# Mutating an antibody Fv against the Variovorax protease inhibitor Inh

Our target is the protease inhibitor Inh from an unclassified Variovorax: MNRMPMLCLIAFTALNCDAQTEALDGAWVAKWNAPNGTGREAKVAIKGEQGTWKMATSRMNREDPCNGNPIPFDVSKSDEGVAFAMSPSKGMAGCGQDYTLKMKKVDDKTMEGSFRDGRTFTVTRQ

We start from this antibody Fv, numbered sequentially along each chain: VH: QVQLVQSGAEVKETGESLNISCKVSGNPFLRAPTSWVRQMPGNGLEWMGRIILLRSDTNYRPSFQGHVTISADKSTSTAYLQWRSLKASDTAMYYCARDPDPNPMEDLPFLIFSIWGQGTMVTVSS VL: EIVMTQSPLTLPVTPGAPASISCRSSQSVVLGNVINVLDWYLQKPGQSPQLLIYLASNRDSGVPDRFSGSGSGTDFTLKISRVEAEDVGVYYCMQSLGNSDFGQGTRLEIK

This is the structural model for those sequences.
């Protein structure tokens, strides 16, 4: 029997060599600025190929169906980066249509993406 | 996916009332503005006003303030444009339009019209 | 109210030739010193308007790359690198910093 890759030895069974999915597992914080410079953040949790994105609540947004409700997403990886396929209305009806957040890894703890207006957001491991 | 479906064409006389509708189907982000746009025969596009369905929050071009009323029914995701007393100069095509790509993390009240209704032709005879 | 002025108002073009449409605003349409809130729309004959370019320079999904937008502050330009027959229609710029104001339109015609 030939030598196995080191990653497969850690998680030894033939089905457990998918270590790339587990590399994103855990708690993250997303941060960005509103157009007027006010800081915004969301708590992000990833397990496997799924996650949730929960924006910080504010008193002015209490009636917003997205506010305080986690937005579920599916995670995918490619040679172009990491994508979150967001499903806002699966979290709460009226929270909007599906969209995709595309990111690239900046370092071991940080991913960075952009909104359609060119503002950036970061997603940082906690 | 979000679509805008407008009520059918209307033939009216000066002084009559009218209510036309724009139903936002799919899973709309209720905080995104829905606008009404007028196009008089042979003329360009003219923004009339908008409503944010979540709170029935309206804003009008001043020239339309007091002549038309924009309203909504949040439970049916429907916006309305209403006249108490039509003028011959109200003869026009009326479109509803909105941003179908709401990103709940964007604090952008921009009126980017990625989706348009099919239009409602209103003809007002004297 | 921000007055949006387009030039030219009628633009006859030979197929395959480039086209350029100017849009000038009576005051700045920049939010937070960064975001140019200026969009471009095309209304083809008998159709609802369609978005081409948003926030000055971003092509909407499905818009051919022969369309490009540029400019900042008060001066904006829509360019078509090679006009095709399907590009016939009326082009509008629009600012949406708060309220919205359309330009008067530019009718593109095949010569």
């Amino acid at each position: 029997m030939n030598r196995m890759p080191m990653l497969c030895l850690i998680a030894f069974t033939a089905l457990n060599c998918d270590a790339q999915t587990e590399a994103l597992d855990g708690a993250w914080v997303a941060k960005w600025n509103a157009p007027n410079g006010t800081g915004r953040e969301a708590k992000v949790a990833i397990k496997g190929e799924q996650g949730t994105w929960k924006m910080a609540t504010s008193r002015m947004n209490r009636e917003d169906p997205c506010n305080g409700n986690p937005i579920p997403f599916d995670v995918s990886k490619s040679d172009e980066g990491v994508a979150f396929a967001m499903s806002p209305s699966k979290g709460m009806a009226g929270c909007g249509q599906d969209y995709t957040l595309k990111m690239k890894k900046v370092d071991d703890k940080t991913m960075e993406g952009s909104f359609r207006d060119g503002r950036t957001f970061t997603v940082t491991r906690q | 996916q979000v679509q805008l479906v407008q009520s059918g064409a209307e033939v009216k006389e000066t002084g009559e009332s009218l209510n036309i509708s724009c139903k936002v189907s799919g899973n709309p982000f209720l905080r995104a503005p829905t606008s009404w746009v007028r196009q008089m025969p042979g003329n360009g596009l003219e923004w009339m006003g908008r409503i944010i369905l979540l709170r029935s929050d309206t804003n009008y071009r001043p020239s339309f303030q007091g002549h038309v009323t924009i309203s909504a029914d949040k439970s049916t995701s429907t916006a309305y444009l209403q006249w108490r007393s039509l003028k011959a100069s109200d003869t026009a095509m009326y479109y509803c339009a909105r941003d179908p790509d709401p990103n709940p993390m964007e604090d952008l009240p921009f009126l980017i019209f990625s989706i348009w209704g099919q239009g409602t032709m209103v003809t007002v005879s004297s | 109210e921000i007055v949006m002025t387009q030039s030219p108002l009628t633009l006859p073009v030979t197929p395959g030739a480039p086209a350029s449409i100017s849009c000038r605003s009576s005051q700045s349409v920049v939010l937070g010193n960064v975001i140019n809130v200026l969009d471009w729309y095309l209304q083809k004959p008998g159709q609802s308007p369609q978005l081409l370019i948003y926030l000055a320079s971003n092509r909407d999904s499905g818009v051919p790359d022969r369309f490009s937008g540029s400019g900042s502050g008060t001066d904006f330009t829509l360019k078509i690198s090679r006009v095709e027959a399907e590009d016939v229609g009326v082009y509008y710029c629009m600012q949406s910093l708060g309220n919205s104001d359309f330009g008067q339109g530019t009718r593109l015609e095949i010569k």

Every structure and binding effect here is a computed prediction, not an experimental finding.

## Heavy Leu54 to Tyr

Under heavy Leu54 to Tyr, predicted affinity holds about steady. This CDR-H2 leucine rests against the target's Glu63 and Asp64, and the larger ring also reaches target Pro65. The extra contact brings no clear benefit, so the starting design remains our parent, the best so far.

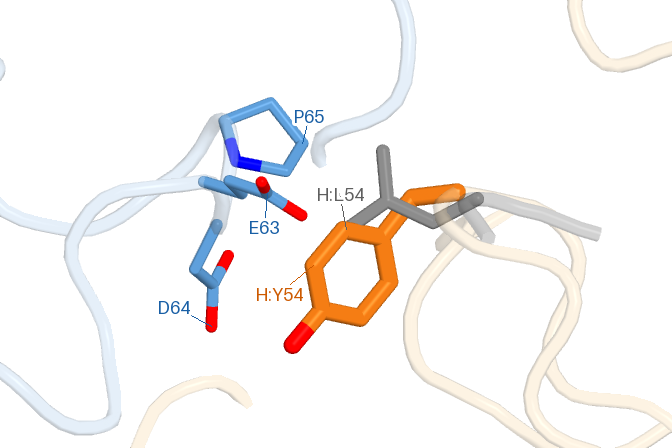
Heavy Leu54 to Tyr beside target Glu63, Asp64 and Pro65, with the old side chain gray, the new one orange and the target blue. Each close-up shows one of several predicted models, with close polar atoms joined by dashes; the discussion ignores those that don't recur across predictions.

## Heavy Asn27 to His, heavy Pro104 to Ala, light Tyr54 to Ile

For predicted binding, these three mutations are harmful. In the parent, heavy Pro104 lies against target Cys66 and Tyr99, light Tyr54 meets target Arg116, and heavy Asn27 only grazes the surface. Losing those two rings may cost packing, but the variant has no reliable pose to check.

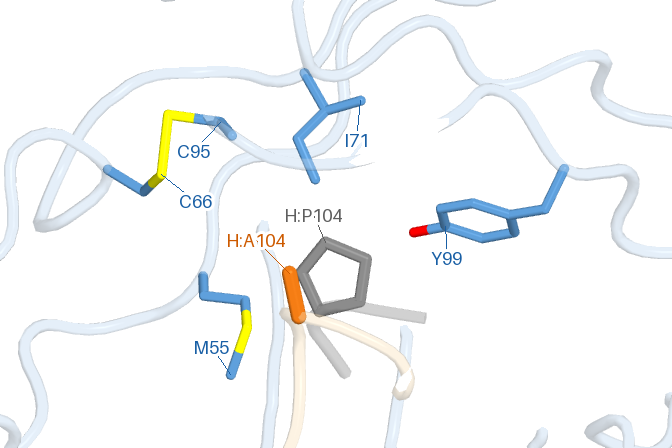
Heavy Pro104 to Ala near target Cys66 and Tyr99.

## Heavy Met105 to Leu

Following heavy Met105 to Leu, the modelled complex shows essentially unchanged binding. This CDR-H3 residue occupies a hydrophobic target pocket lined by Trp32, Trp53, Met55, Tyr99, Leu101 and Phe115. Leucine loses touch with Tyr99 and Leu101 but keeps the backbone hydrogen bond to Trp32, apparently filling the space adequately. We keep the parent.

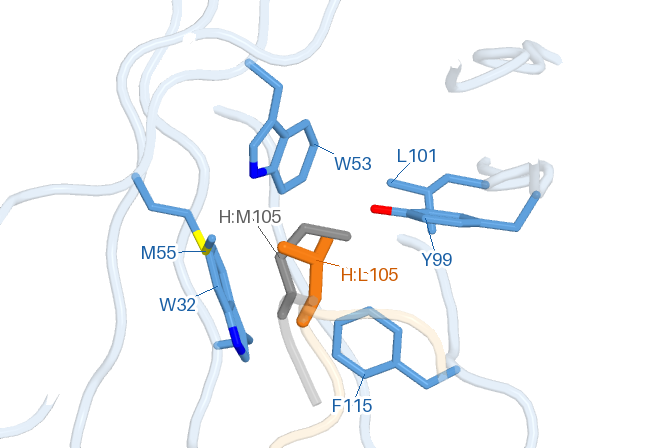
Heavy Met105 to Leu among target Trp32, Trp53 and Phe115.

## Heavy Phe29 to Ser, Met105 to Leu and Asp107 to Glu

Under these mutations, predicted affinity goes up. Heavy Ser29 gives up the ring's packing against target Cys95, heavy Leu105 holds the pocket, and heavy Glu107 keeps the salt bridge to target Arg40 with a longer side chain. Leucine alone makes little difference, but this trial cannot apportion the credit. All three enter the new parent.

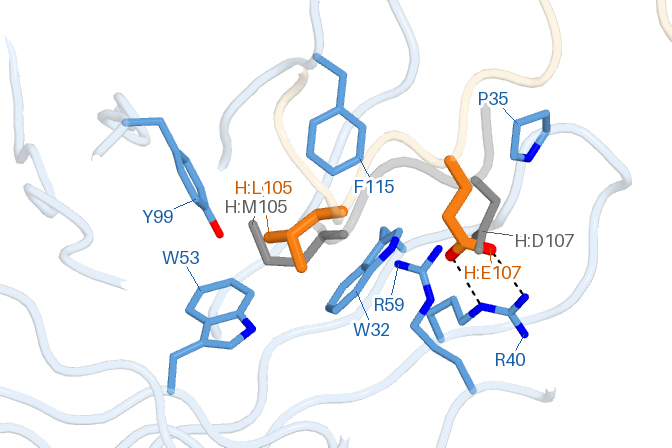
Heavy Met105 to Leu and Asp107 to Glu with target Trp32, Arg40 and Trp53.

## Heavy Ser29 to Leu, Leu30 to Gln and Asn103 to Met

For computed binding, this combination is very harmful. The parent's heavy Leu30 touches target Gly94 and shares a backbone hydrogen bond with it, while heavy Asn103 leans on target Tyr99. The variant cannot be placed with confidence, so the cause stays open.

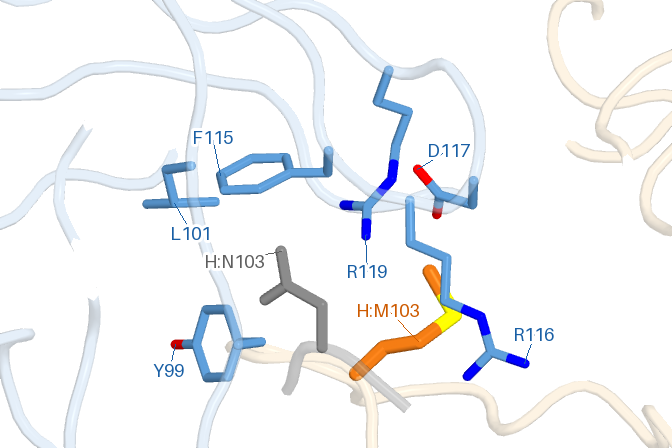
Heavy Asn103 to Met near target Tyr99, Phe115 and Arg116.

## Heavy Gly26 to Gln

Following heavy Gly26 to Gln, predicted binding is about the same. This CDR-H1 position, previously without a lasting contact, gains a backbone hydrogen bond to target Gln97. Perhaps that merely replaces a bond to water. The parent stays.

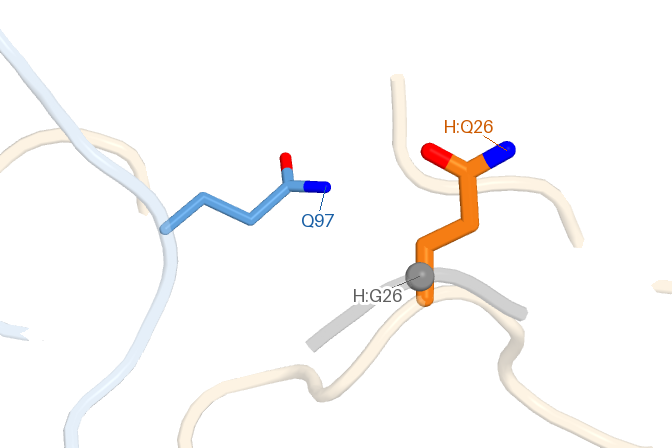
Heavy Gly26 to Gln beside target Gln97.

## Heavy Glu107 to Leu

Under heavy Glu107 to Leu, expected affinity goes down. Leucine cannot form the salt bridge to target Arg40 and finds no steady contact in exchange. That suggests this position needs its negative charge.

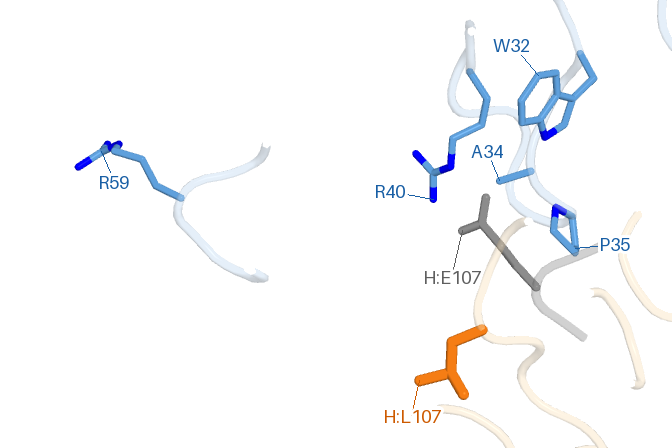
Heavy Glu107 to Leu near target Pro35 and Arg40.

## Heavy Asn27 to His, heavy Leu108 to Val, light Leu55 to Arg

For modelled binding, this set is harmful. Heavy His27 loses asparagine's hydrogen bond to the target's Gly94 backbone, and the shorter heavy Val108 no longer reaches target Asp117. Light Arg55 gains a hydrogen bond to the target's Arg116 backbone, but brings two positive charges together. Any of these could contribute.

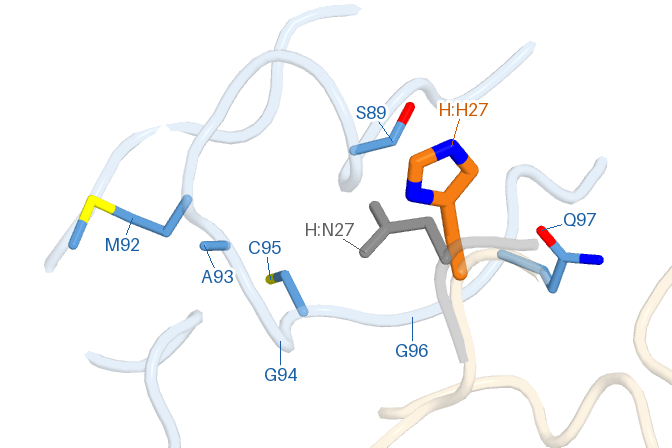
Heavy Asn27 to His near target Gly94 and Gln97.

## Heavy Pro28 to Ile, Ser29 to Glu and Glu106 to Gly

Following these mutations, predicted binding is severely impaired, and no trustworthy pose emerges. In the parent, heavy Pro28 and Ser29 only brush the target, whereas heavy Glu106 contacts target Phe115 and forms a salt bridge with target Arg116. Removing that acid is a plausible cause, though we never test it alone.

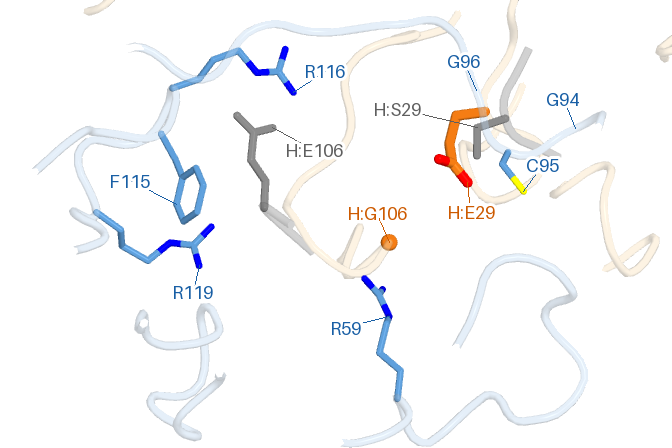
Heavy Glu106 to Gly and Ser29 to Glu, laid onto the parent's pose, with target Cys95, Phe115 and Arg116.

## Heavy Leu54 to Tyr, heavy Pro100 to Arg, light Val34 to Ile

Under this trio, predicted affinity rises sharply. Heavy Tyr54 settles against target Asp64, which leucine only skims. Heavy Arg100 makes a backbone hydrogen bond to target Gln97 that proline lacks, and heavy Pro102 now meets that glutamine too. Light residue 34 stays out of steady contact.

Replacing a rigid proline may let CDR-H3 seat better, but we cannot separate the three effects. This becomes the parent.

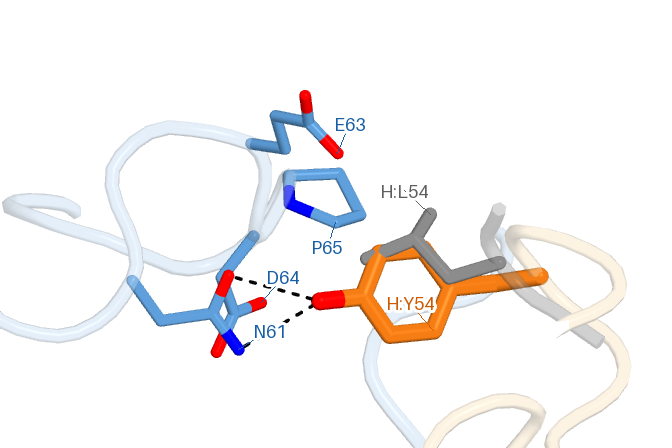
Heavy Leu54 to Tyr with target Glu63, Asp64 and Pro65.

## Heavy Glu107 to Asp

For predicted binding, heavy Glu107 to Asp is very harmful. Notice that the salt bridge to target Arg40 survives. The losses lie elsewhere: heavy Arg100 and Pro102 let go of target Gln97, and heavy Leu105 of target Tyr99. The shorter acid may pull the loop out of place to reach its partner, so length seems to matter as well as charge.

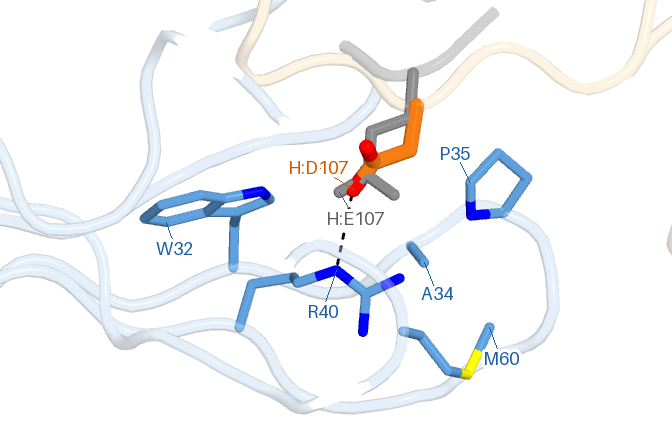
Heavy Glu107 to Asp near target Trp32 and Arg40.

## Heavy Arg100 to Pro, heavy Leu105 to Pro, light Gly32 to Asn

Following these mutations, the modelled complex binds far more weakly, and the pose moves. Heavy Pro100 loses the bond to target Gln97. Heavy Pro105 trades the pocket contacts and the bond to target Trp32 for contact with target Ile71. Proline restricts the backbone and has no amide hydrogen, which could explain both losses. A new hydrogen bond from light Asn32 to the target's Pro35 backbone does not compensate.

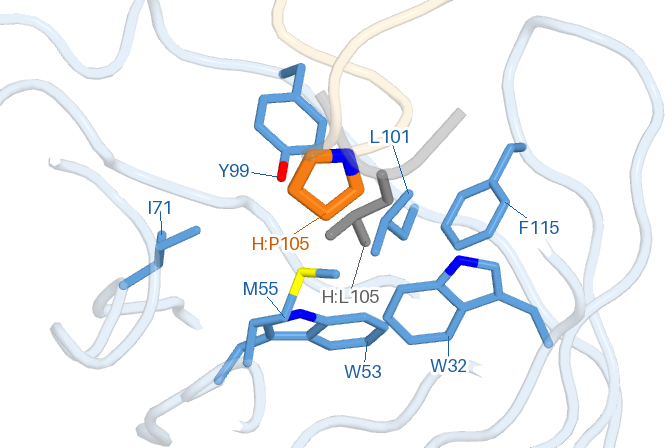
Heavy Leu105 to Pro with target Trp32, Trp53 and Ile71.

## Heavy Arg100 to Thr, heavy Glu107 to Tyr, light Leu55 to Gln

Under this combination, computed affinity falls steeply. Tyrosine removes the charge that pairs with target Arg40, and the other mutations alter residues touching target Gln97 and Asp117. The lost salt bridge is a reasonable suspect, but we have no dependable pose to examine.

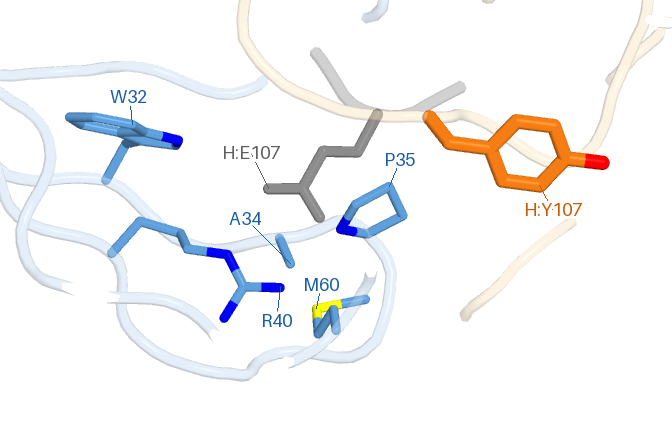
Heavy Glu107 to Tyr, laid onto the parent's pose, near target Pro35 and Arg40.

## Heavy Asp101 to Glu

For predicted binding, heavy Asp101 to Glu is beneficial. Either acid only grazes target Gln97 and Arg116, so direct contacts do not explain the gain. Heavy Leu108 picks up contact with target Asp117, perhaps through a small adjustment of CDR-H3. We carry the mutation forward.

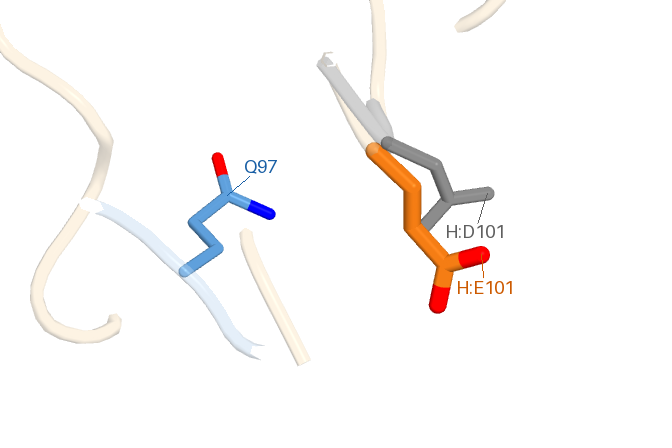
Heavy Asp101 to Glu beside target Gln97.

## Heavy Leu30 to Tyr

Following heavy Leu30 to Tyr, predicted binding is impaired. This CDR-H1 leucine has no persistent contact in the current parent, and tyrosine scarcely reaches target Gly94. The contacts leave the loss unexplained.

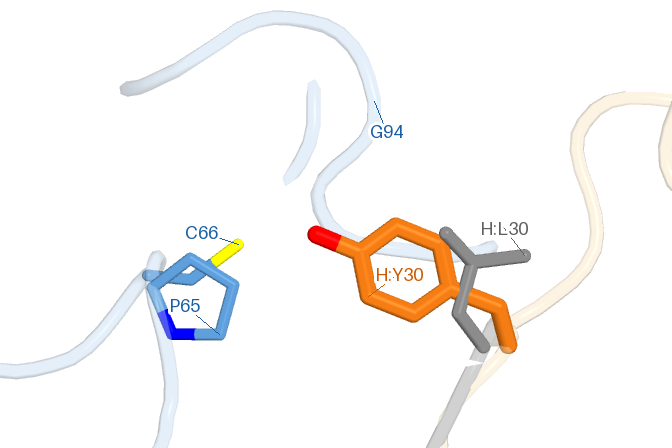
Heavy Leu30 to Tyr near target Pro65, Cys66 and Gly94.

## Heavy Phe110 to Tyr

Under heavy Phe110 to Tyr, expected affinity drops. Phenylalanine in CDR-H3 lightly touches target Asp117, and the added hydroxyl forms a hydrogen bond with it. Stripping water from both polar groups may cost more than that bond returns.

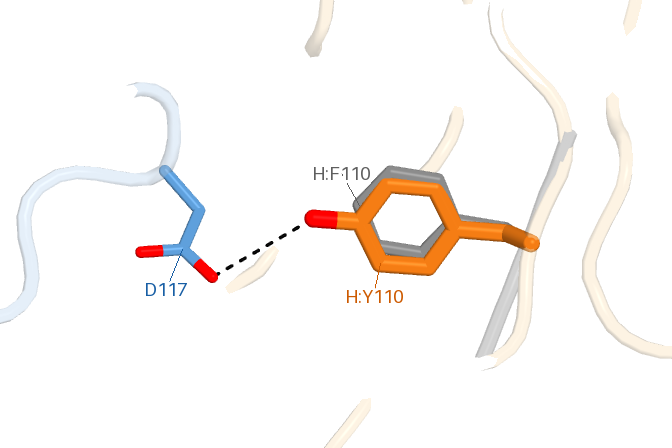
Heavy Phe110 to Tyr beside target Asp117.

## Heavy Asn103 to Leu

For modelled binding, heavy Asn103 to Leu is very harmful. The side chain switches from target Tyr99 to target Arg116, the binder shifts, and the backbone hydrogen bonds to target Gln97 and Trp32 disappear. The small, polar asparagine may help shape the loop, which would also fit the poor result with methionine here, among other mutations.

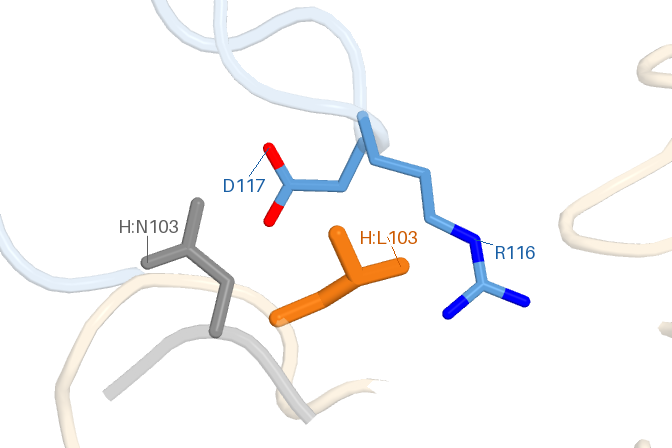
Heavy Asn103 to Leu near target Arg116 and Asp117, with the parent laid onto the new pose.

## The resulting design and what the target favors

Our best design is the one from the heavy Asp101 to Glu trial, predicted to bind far better than the start. It also carries heavy Phe29 to Ser, Leu54 to Tyr, Pro100 to Arg, Met105 to Leu and Asp107 to Glu, plus light Val34 to Ile.

Here is its sequence: VH: QVQLVQSGAEVKETGESLNISCKVSGNPSLRAPTSWVRQMPGNGLEWMGRIILYRSDTNYRPSFQGHVTISADKSTSTAYLQWRSLKASDTAMYYCARDREPNPLEELPFLIFSIWGQGTMVTVSS VL: EIVMTQSPLTLPVTPGAPASISCRSSQSVVLGNIINVLDWYLQKPGQSPQLLIYLASNRDSGVPDRFSGSGSGTDFTLKISRVEAEDVGVYYCMQSLGNSDFGQGTRLEIK

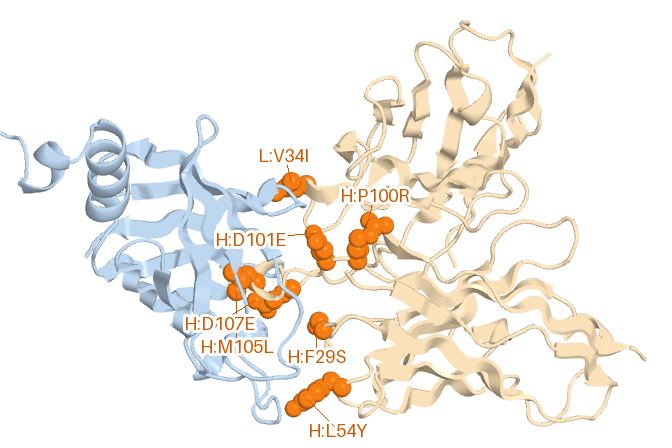
The final complex, with the target pale blue, the binder pale orange and side chains that differ from the start as orange spheres.

So what does this target want? The predictions favor an interface carried by CDR-H3. At heavy 105, they favor leucine or methionine in the hydrophobic pocket, with a backbone free to bond to target Trp32. Acids face the target's arginines: heavy Asp99 and Glu106 pair with Arg116, and heavy Glu107 with Arg40. Glutamate is preferred to aspartate at heavy 107 and 101.

Around that core, the favored design keeps heavy Asn103 and Pro104 against target Tyr99, and the heavy Arg100 backbone bonded to target Gln97. Heavy Arg31 and Tyr54 meet target Asp64, while light Tyr54 and Leu55 cover target Arg116 and Asp117.

The predictions argue against shortening or neutralizing heavy Glu107, a hydrophobic replacement for heavy Asn103, and tyrosine at heavy 30 or 110. Less certainly, since these come in combinations, they disfavor proline at heavy 100 or 105 and glycine at heavy 106. Keeping CDR-H3 seated appears to count for more than adding a contact at the edge.